# Fitting a minibinder to an acidic protein surface

How does a small protein hold on to a surface crowded with carboxylates? The site considered here, on bacterial dTDP-4-dehydrorhamnose 3,5-epimerase, mixes aspartates and glutamates with serines, a histidine, a lysine and a few less polar side chains. Charged groups are well served by water, so a binder must make up for the water it displaces.

The target sequence: MKESVKIEGVIIQPLKQMADKRGSVLHMIKNDSNLFKQFGEIYFSEIHSGLVKAWKQHKKQSQNLAVPLGAIRLVIYDKRPNSNTHGRISEYILGRPEDYRLVHIPPMLWYGYQGIGDQTSLIANCTDLSHDPEEIESLSDDTRQIPYQWKT

The starting minibinder, of 66 residues: QRTLPEEDLGNPDAVERFLEELARRSERGARFLAKFRRLRRESGDNLDVLTNYAIYVNIYLDSQQQ

Modelled complex:
Amino acid sequence: MKESVKIEGVIIQPLKQMADKRGSVLHMIKNDSNLFKQFGEIYFSEIHSGLVKAWKQHKKQSQNLAVPLGAIRLVIYDKRPNSNTHGRISEYILGRPEDYRLVHIPPMLWYGYQGIGDQTSLIANCTDLSHDPEEIESLSDDTRQIPYQWKT
Amino acid sequence: QRTLPEEDLGNPDAVERFLEELARRSERGARFLAKFRRLRRESGDNLDVLTNYAIYVNIYLDSQQQ
């Protein structure tokens, strides 16, 4: 795991979990957060244990990800030519209870994730722009253009 | 506007046929087709890449309905 490597513009914020005997209220993002620019859309993605959804790059849209159920290994690769962290790969474990965090991914970074643990994971994404397929680039999860190998 | 049927999302040939029809109706449709063909070439018909793109096009098309 290479979770500690910093990538320019990626922001990690701990999120509140308000638990009692009945369950939890899980915070994510508020309109007064310094990460909130504007509301684009919010949607949820599922990923089954061990499976991979990679790689995506958004030219304009920012992602704000949290994992309220299950756990994922999120991987970010910086190929931006003028970035101070050009060429870096970072891994983050997201899930509960220890790793309930918001991850902000600015445009132009490659990212993907793999379900870990033994249950299906639910990923929340709150973006700053509406969905537009024309601003999204994709590569296969086994591409040689990204120097990363997913665990099997 | 019509979307791709769910059963066709994992079938690259069906997706391409749908996008060819869409391309005849608009410049954006033509751009969707061109990108799909590029993804087919670059990924070697990788079904995960192509199915995800088809889903993204469907999400967009669904958002254009009233």
């Amino acid at each position: 795991m290479k979770e500690s490597v910093k990538i320019e513009g990626v922001i990690i914020q701990p999120l509140k979990q308000m638990a009692d005997k009945r369950g939890s209220v899980l915070h994510m993002i508020k309109n007064d957060s310094n990460l909130f620019k504007q509301f684009g859309e919010i949607y949820f993605s599922e990923i089954h244990s061990g499976l991979v959804k990679a790689w995506k790059q958004h030219k304009k849209q920012s992602q704000n990800l949290a994992v309220p159920l299950g756990a994922i290994r999120l991987v970010i690769y910086d190929k931006r030519p003028n970035s101070n962290t050009h060429g870096r790969i970072s891994e983050y474990i997201l899930g509960r209870p220890e790793d309930y965090r918001l991850v902000h991914i600015p445009p132009m970074l490659w990212y993907g994730y793999q379900g870990i643990g033994d249950q299906t994971s639910l990923i929340a994404n709150c973006t700053d722009l509406s969905h537009d397929p024309e601003e999204i680039e994709s590569l296969s999860d086994d591409t040689r253009q990204i120097p990363y190998q997913w665990k099997t | 506007q019509r979307t791709l049927p769910e059963e066709d999302l994992g079938n690259p040939d069906a997706v391409e046929r749908f996008l060819e029809e869409l391309a005849r109706r608009s410049e954006r449709g033509a751009r969707f087709l061109a990108k799909f063909r590029r993804l087919r070439r670059e990924s070697g018909d990788n079904l995960d890449v192509l199915t995800n793109y088809a889903i993204y096009v469907n999400i967009y098309l669904d958002s254009q309905q009233q």

All structures and binding outcomes here are computed predictions, and none comes from an experiment. Each candidate alters the best binder so far, called the template, and is compared with it.

## 1. L39F

Problem: Would L39F tighten or loosen the grip on the target?

Solution: Tighten it, by prediction. In binder helix 2, Leu39 only grazes target Ser138, whereas Phe39 rests against both Glu137 and Ser138. Binder Lys35 also gains a hydrogen bond to the backbone of target Glu134. The broad ring probably covers this stretch of strand better than leucine can. This candidate becomes the template.

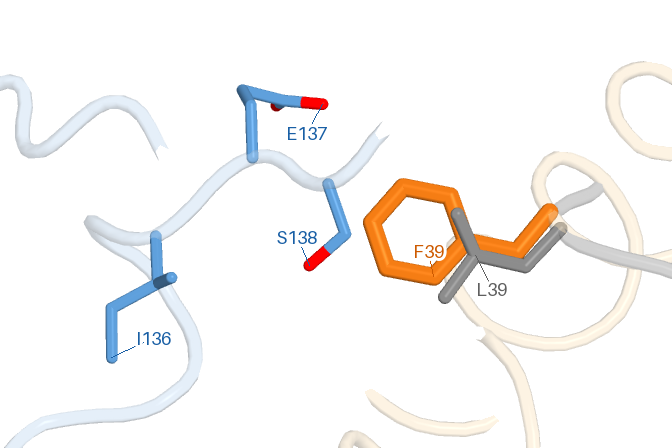
L39F near target Ile136, Glu137 and Ser138, with the old side chain gray, the new one orange and target residues blue. Only one of the repeated predictions is pictured each time, with dashes for its possible hydrogen bonds; only those that persist from model to model count as bonds in the text.

## 2. N46D

Problem: Is the N46D candidate expected to keep, gain or lose binding?

Solution: It is expected to lose a great deal. Asn46, in a binder loop, lies against target Ser140; with aspartate there, the binder cannot be placed reliably. Added negative charge near an acidic surface may trouble this particular template, but the old contact does not explain so large a loss. Asn46 stays.

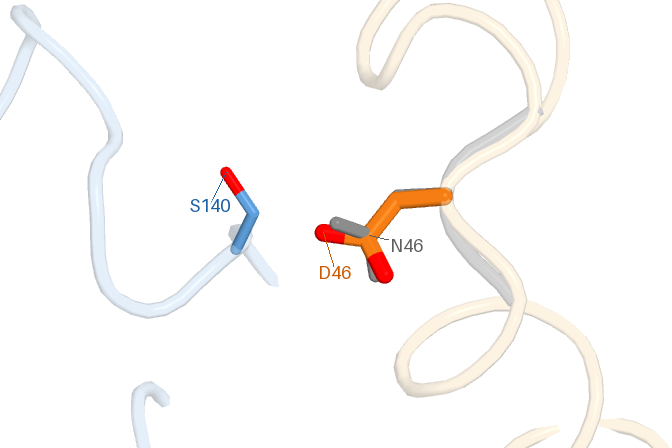
N46D near target Ser140, with the candidate laid onto the template's pose.

## 3. R28Y

Problem: Does R28Y help or harm binding?

Solution: It harms predicted binding severely. Arg28, in binder helix 2, forms salt bridges with target Asp132 and Glu134 and leans on the latter. The tyrosine candidate yields no trustworthy complex, plausibly because a neutral ring cannot replace a positive charge between carboxylates. The change is dropped.

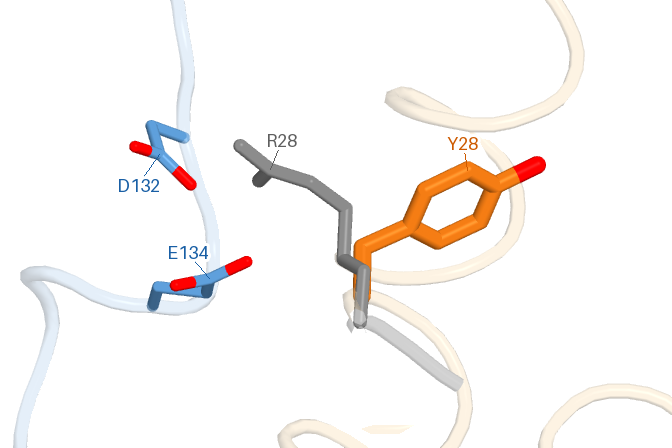
R28Y beside target Asp132 and Glu134.

## 4. F39E

Problem: What is the binding consequence of F39E?

Solution: Reduced binding, as modelled. The ring that covers target Glu137 and Ser138 gives way to a carboxylate close to Glu137, where the like charges probably repel. Binder Lys35 also loses its hydrogen bonds to the backbone of target Pro133 and Glu134, and binder Asn46 leaves target Ser140. The template keeps Phe39.

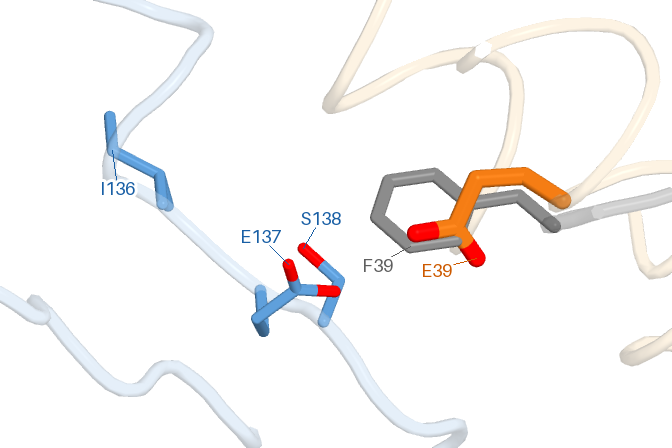
F39E near target Ile136, Glu137 and Ser138.

## 5. F39M

Problem: In which direction does F39M shift affinity?

Solution: Downward; predicted affinity drops. Met39 merely brushes target Ser138 and lacks the ring's contact with Glu137. Elsewhere, binder Val57 meets target Pro133, while binder Asn46 parts from target Ser140. Methionine is uncharged and hydrophobic, so the loss suggests that shape matters here too. Phe39 remains.

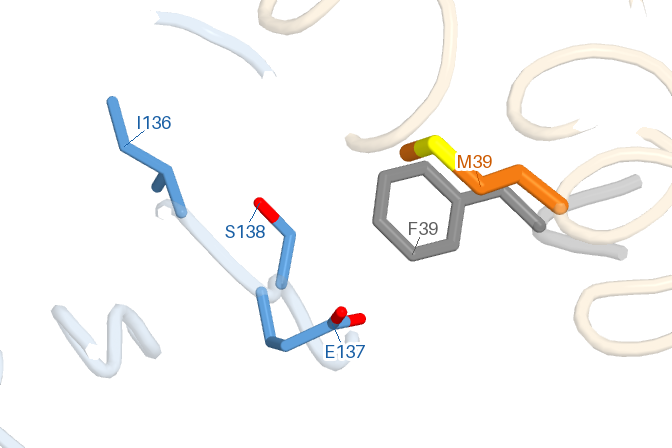
F39M alongside target Ile136, Glu137 and Ser138.

## 6. K35N

Problem: Would K35N make the binder's hold firmer or looser?

Solution: Far looser, in the prediction. From helix 2, binder Lys35 donates hydrogen bonds to the backbone of target Pro133, Glu134 and Ile136, and forms a salt bridge with Glu137. With Asn35, no dependable binding arrangement emerges. A short, neutral amide presumably has neither the reach nor the charge to sustain that network. Lys35 stays.

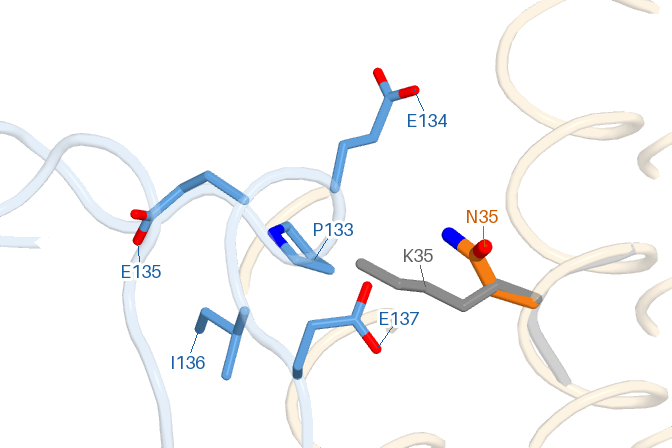
K35N laid onto the template's pose, beside target Pro133 through Glu137.

## 7. N52D

Problem: Should we expect N52D to keep, gain or lose binding?

Solution: A gain is expected. Asn52, in binder helix 3, hardly reaches target Lys56, but Asp52 settles against it and forms a salt bridge. The side chains are nearly the same size, so the benefit likely comes from charge. Binder Val57 also gains contact with target Pro133, while binder Tyr56 loses a backbone hydrogen bond with target His131. N52D joins the template.

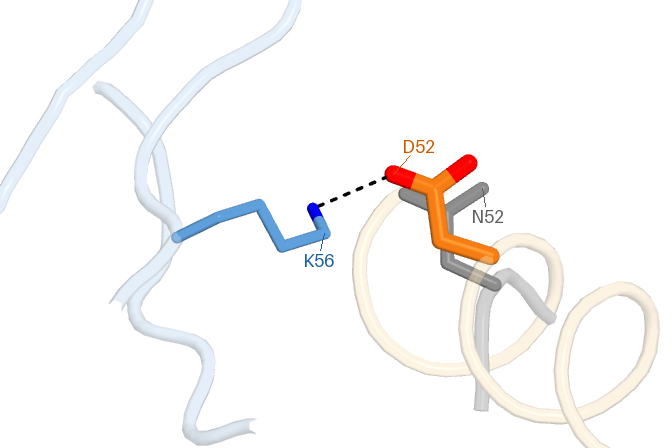
N52D beside target Lys56.

## 8. F39V and Y53W

Problem: Do F39V and Y53W together help or harm binding?

Solution: They harm computed binding greatly. Val39 keeps no lasting contact, where Phe39 covers target Glu137 and Ser138. In helix 3, Trp53 sits against target Pro133 as Tyr53 does. Packing is also lost between binder Arg28 and target Glu134, and between binder Tyr56 and target Pro133. Valine may be too short, or tryptophan may crowd its neighbours; the effects cannot be separated. Neither change is kept.

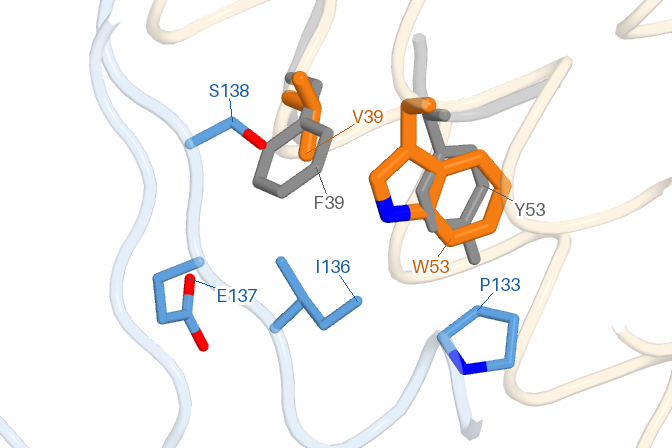
Y53W and F39V with target Pro133, Ile136, Glu137 and Ser138.

## 9. Y56F

Problem: What does Y56F mean for binding?

Solution: Essentially unaltered binding, as predicted. Binder Tyr56, in helix 3, lies against target Lys56, His131, Pro133 and Ile136. Phenylalanine retains all of these except Pro133, suggesting that the tyrosine hydroxyl adds little in this template. The change is not adopted.

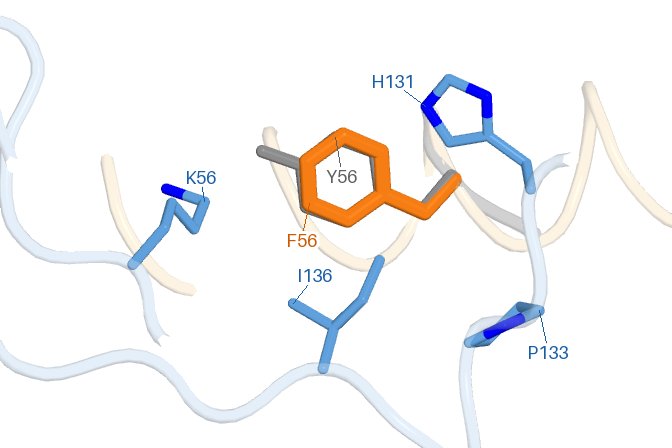
Y56F among target Lys56, His131, Pro133 and Ile136.

## 10. I59M

Problem: Which way does I59M move affinity?

Solution: Upward; modelled affinity rises. Ile59, in binder helix 3, contacts target His131. Met59 keeps that contact and extends to target Tyr43, although binder Tyr56 loses touch with target Pro133. The longer, flexible chain probably fits better, and its polarizable sulfur generally suits aromatic neighbours. I59M is carried forward.

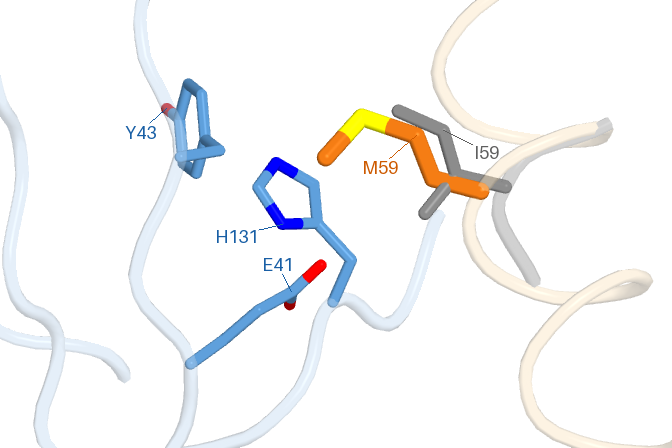
I59M near target Glu41, Tyr43 and His131.

## 11. K35N

Problem: With Asp52 and Met59 now in the binder, would K35N tighten or loosen the grip?

Solution: Loosen it sharply, by prediction. In this template, Lys35 still bonds to the backbone of target Pro133, Glu134 and Ile136 and pairs with Glu137, and it also presses against Glu134. With asparagine, the binder again has no credible placement. The improvements in helix 3 apparently cannot compensate, and Lys35 is retained.

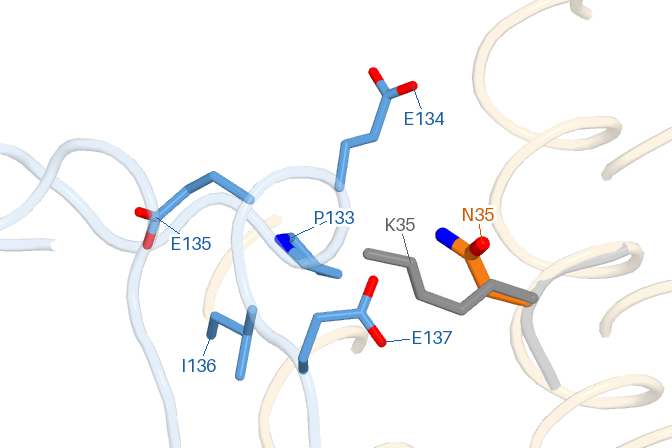
K35N overlaid on the template's pose, with target Pro133 through Glu137.

## 12. F39L

Problem: Is the F39L candidate likely to keep, gain or lose binding?

Solution: It is predicted to lose binding. Restoring the original leucine gives up target Glu137 and leaves only a glancing touch on Ser138. Binder Tyr56 regains target Pro133, but that is evidently not enough. The ring's advantage seems to survive the intervening changes, so Phe39 stays.

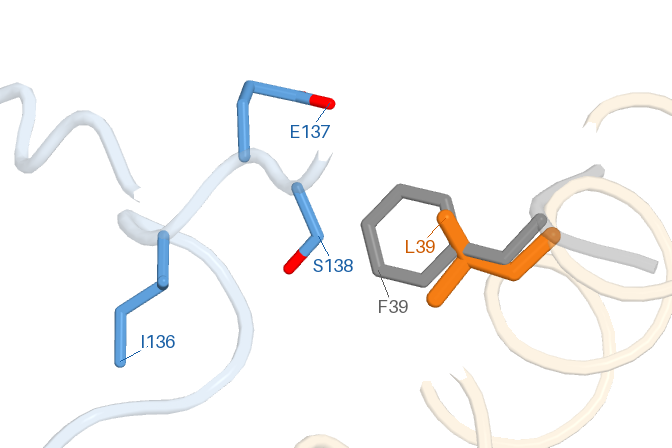
F39L next to target Ile136, Glu137 and Ser138.

## 13. R28K and Y56D

Problem: Is binding helped or harmed by combining R28K and Y56D?

Solution: Helped, according to the prediction. Binder Lys28 preserves arginine's salt bridges with target Asp132 and Glu134. Binder Asp56 replaces the ring's packing against target Lys56 with a salt bridge, hydrogen-bonds to His131, and nestles against His131, Pro133 and Ile136. Meanwhile, binder Asp52 loses its own bridge to that lysine.

The new polar contacts offer a plausible explanation, but neither change is tested alone, so the credit belongs to the pair. Both enter the template.

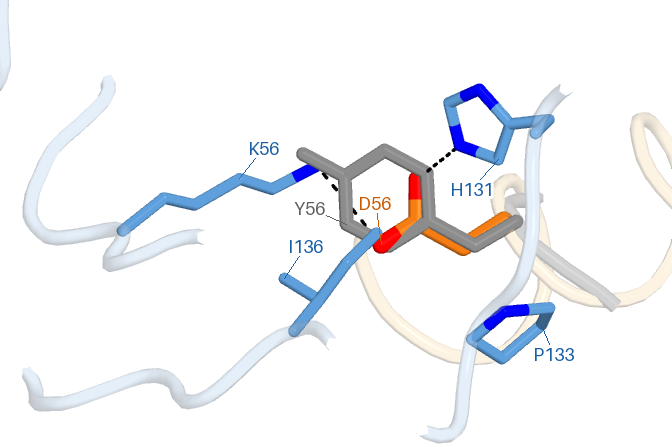
Y56D among target Lys56, His131, Pro133 and Ile136.

## 14. D45G

Problem: What consequence does D45G have for binding?

Solution: Computed binding is about the same. Neither Asp45 nor Gly45 makes a persistent contact with the target from this binder loop, which probably explains why removing the charge matters little. The template keeps Asp45.

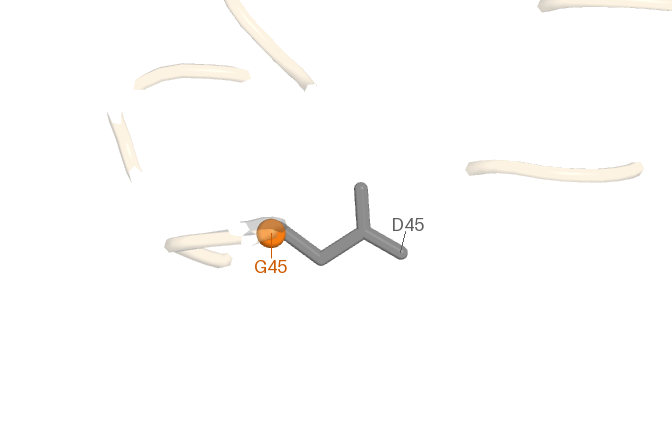
D45G, with no target residue close enough to be drawn.

## 15. Y60F

Problem: In which direction does Y60F push affinity?

Solution: Neither; predicted affinity holds roughly steady. In binder helix 3, Tyr60 and Phe60 both rest on target Pro133. Aromatic rings pair well with proline, and this contact appears not to need the hydroxyl. Tyr60 remains.

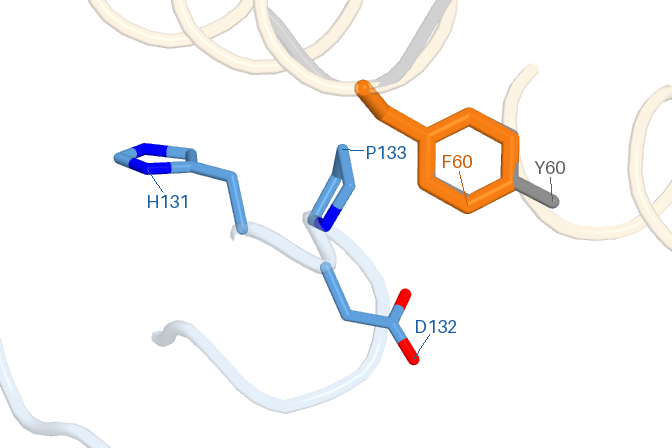
Y60F beside target His131, Asp132 and Pro133.

## 16. V57P

Problem: Would V57P strengthen or weaken the hold on the target?

Solution: Weaken it greatly, as modelled. Binder Val57 lies against target Pro133, and the proline candidate gives no reliable complex. Proline lacks the backbone hydrogen that a helix uses for bonding, so it may distort helix 3 and displace the neighbouring interface residues. Val57 stays.

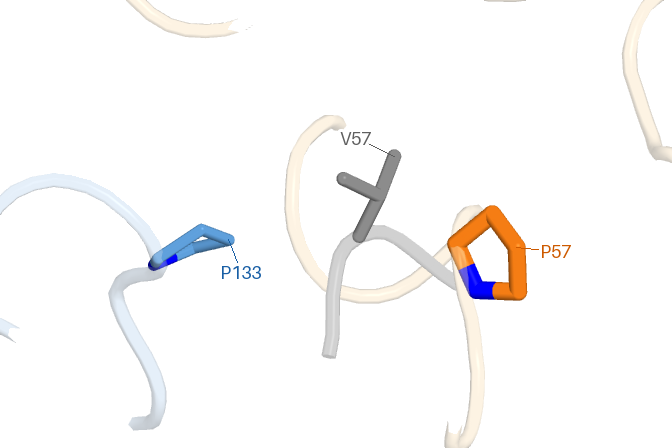
V57P near target Pro133, with the candidate laid onto the template's pose.

## 17. N46D

Problem: On the present template, is N46D expected to keep, gain or lose binding?

Solution: It is expected to keep it. Binder Asn46 now only skims target Ser140. Asp46 hydrogen-bonds to that serine but comes close to target Asp142, so attraction and repulsion may cancel. The contrast with candidate 2 shows that a change's effect can depend on the rest of the binder. The template is unchanged.

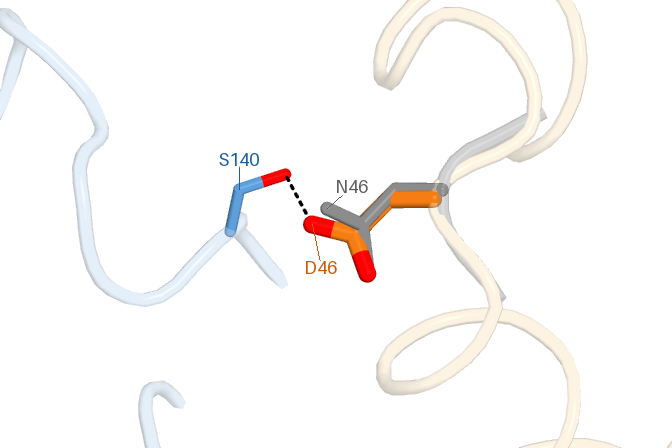
N46D beside target Ser140.

## 18. A30E

Problem: Does A30E help or harm binding?

Solution: Neither, really, in the prediction. Although it belongs to binder helix 2, position 30 has no sustained contact with the target as alanine or glutamate. The added charge presumably sits too far from the target's acids to matter. Ala30 is kept.

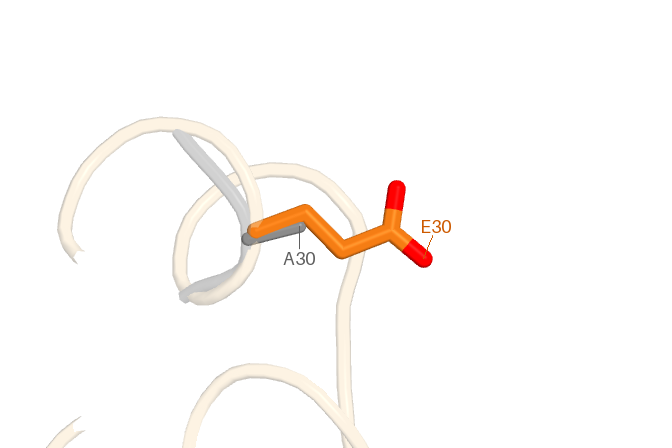
A30E, with no target residue near enough to be shown.

## The resulting design

The best design is candidate 13, which carries R28K, L39F, N52D, Y56D and I59M. Its predicted binding is far better than that of the starting minibinder, and its interface is modelled with confidence.

Its sequence: QRTLPEEDLGNPDAVERFLEELARRSEKGARFLAKFRRFRRESGDNLDVLTDYAIDVNMYLDSQQQ

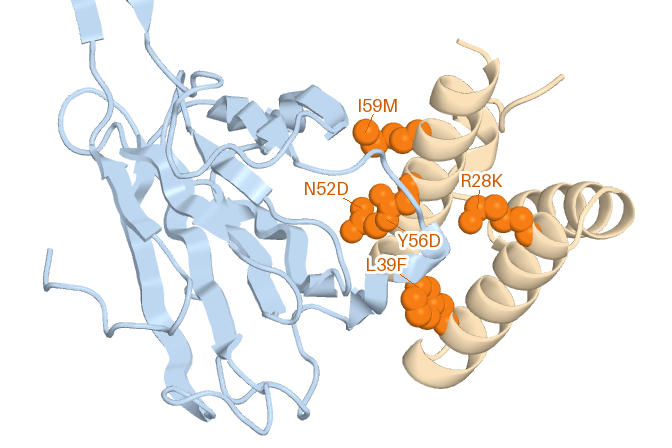
The whole final complex, with the target pale blue, the binder pale orange and the side chains that differ from the start as orange spheres.

## What this target wants from a binder

Along binder helix 2, the predictions favor long, positive side chains. Lys28 pairs with target Asp132 and Glu134, Arg31 with target Glu134, and Arg38 with target Glu137. Lys35 engages both target Glu137 and the nearby backbone. Aromatic rings accompany these charges: Phe32 covers target Pro133 and Glu134, and at binder position 39 phenylalanine outperforms leucine, methionine and glutamate.

Along binder helix 3, they favor a carboxylate within reach of target Lys56, supplied first by Asp52 and finally by Asp56, which is tested only together with Lys28. Methionine at position 59 spans target Tyr43 and His131. Binder Tyr53, Val57 and Tyr60 offer nonpolar surface to target Pro133, and phenylalanine serves about equally at position 60.

The predictions argue against removing the positive charge at binder position 28 or 35, putting an acid at 39, combining Val39 with Trp53, or placing proline at 57. Aspartate at 46 is tolerated in one template and very costly in another, while the changes tried at 30 and 45, which lack target contacts, bring no predicted benefit.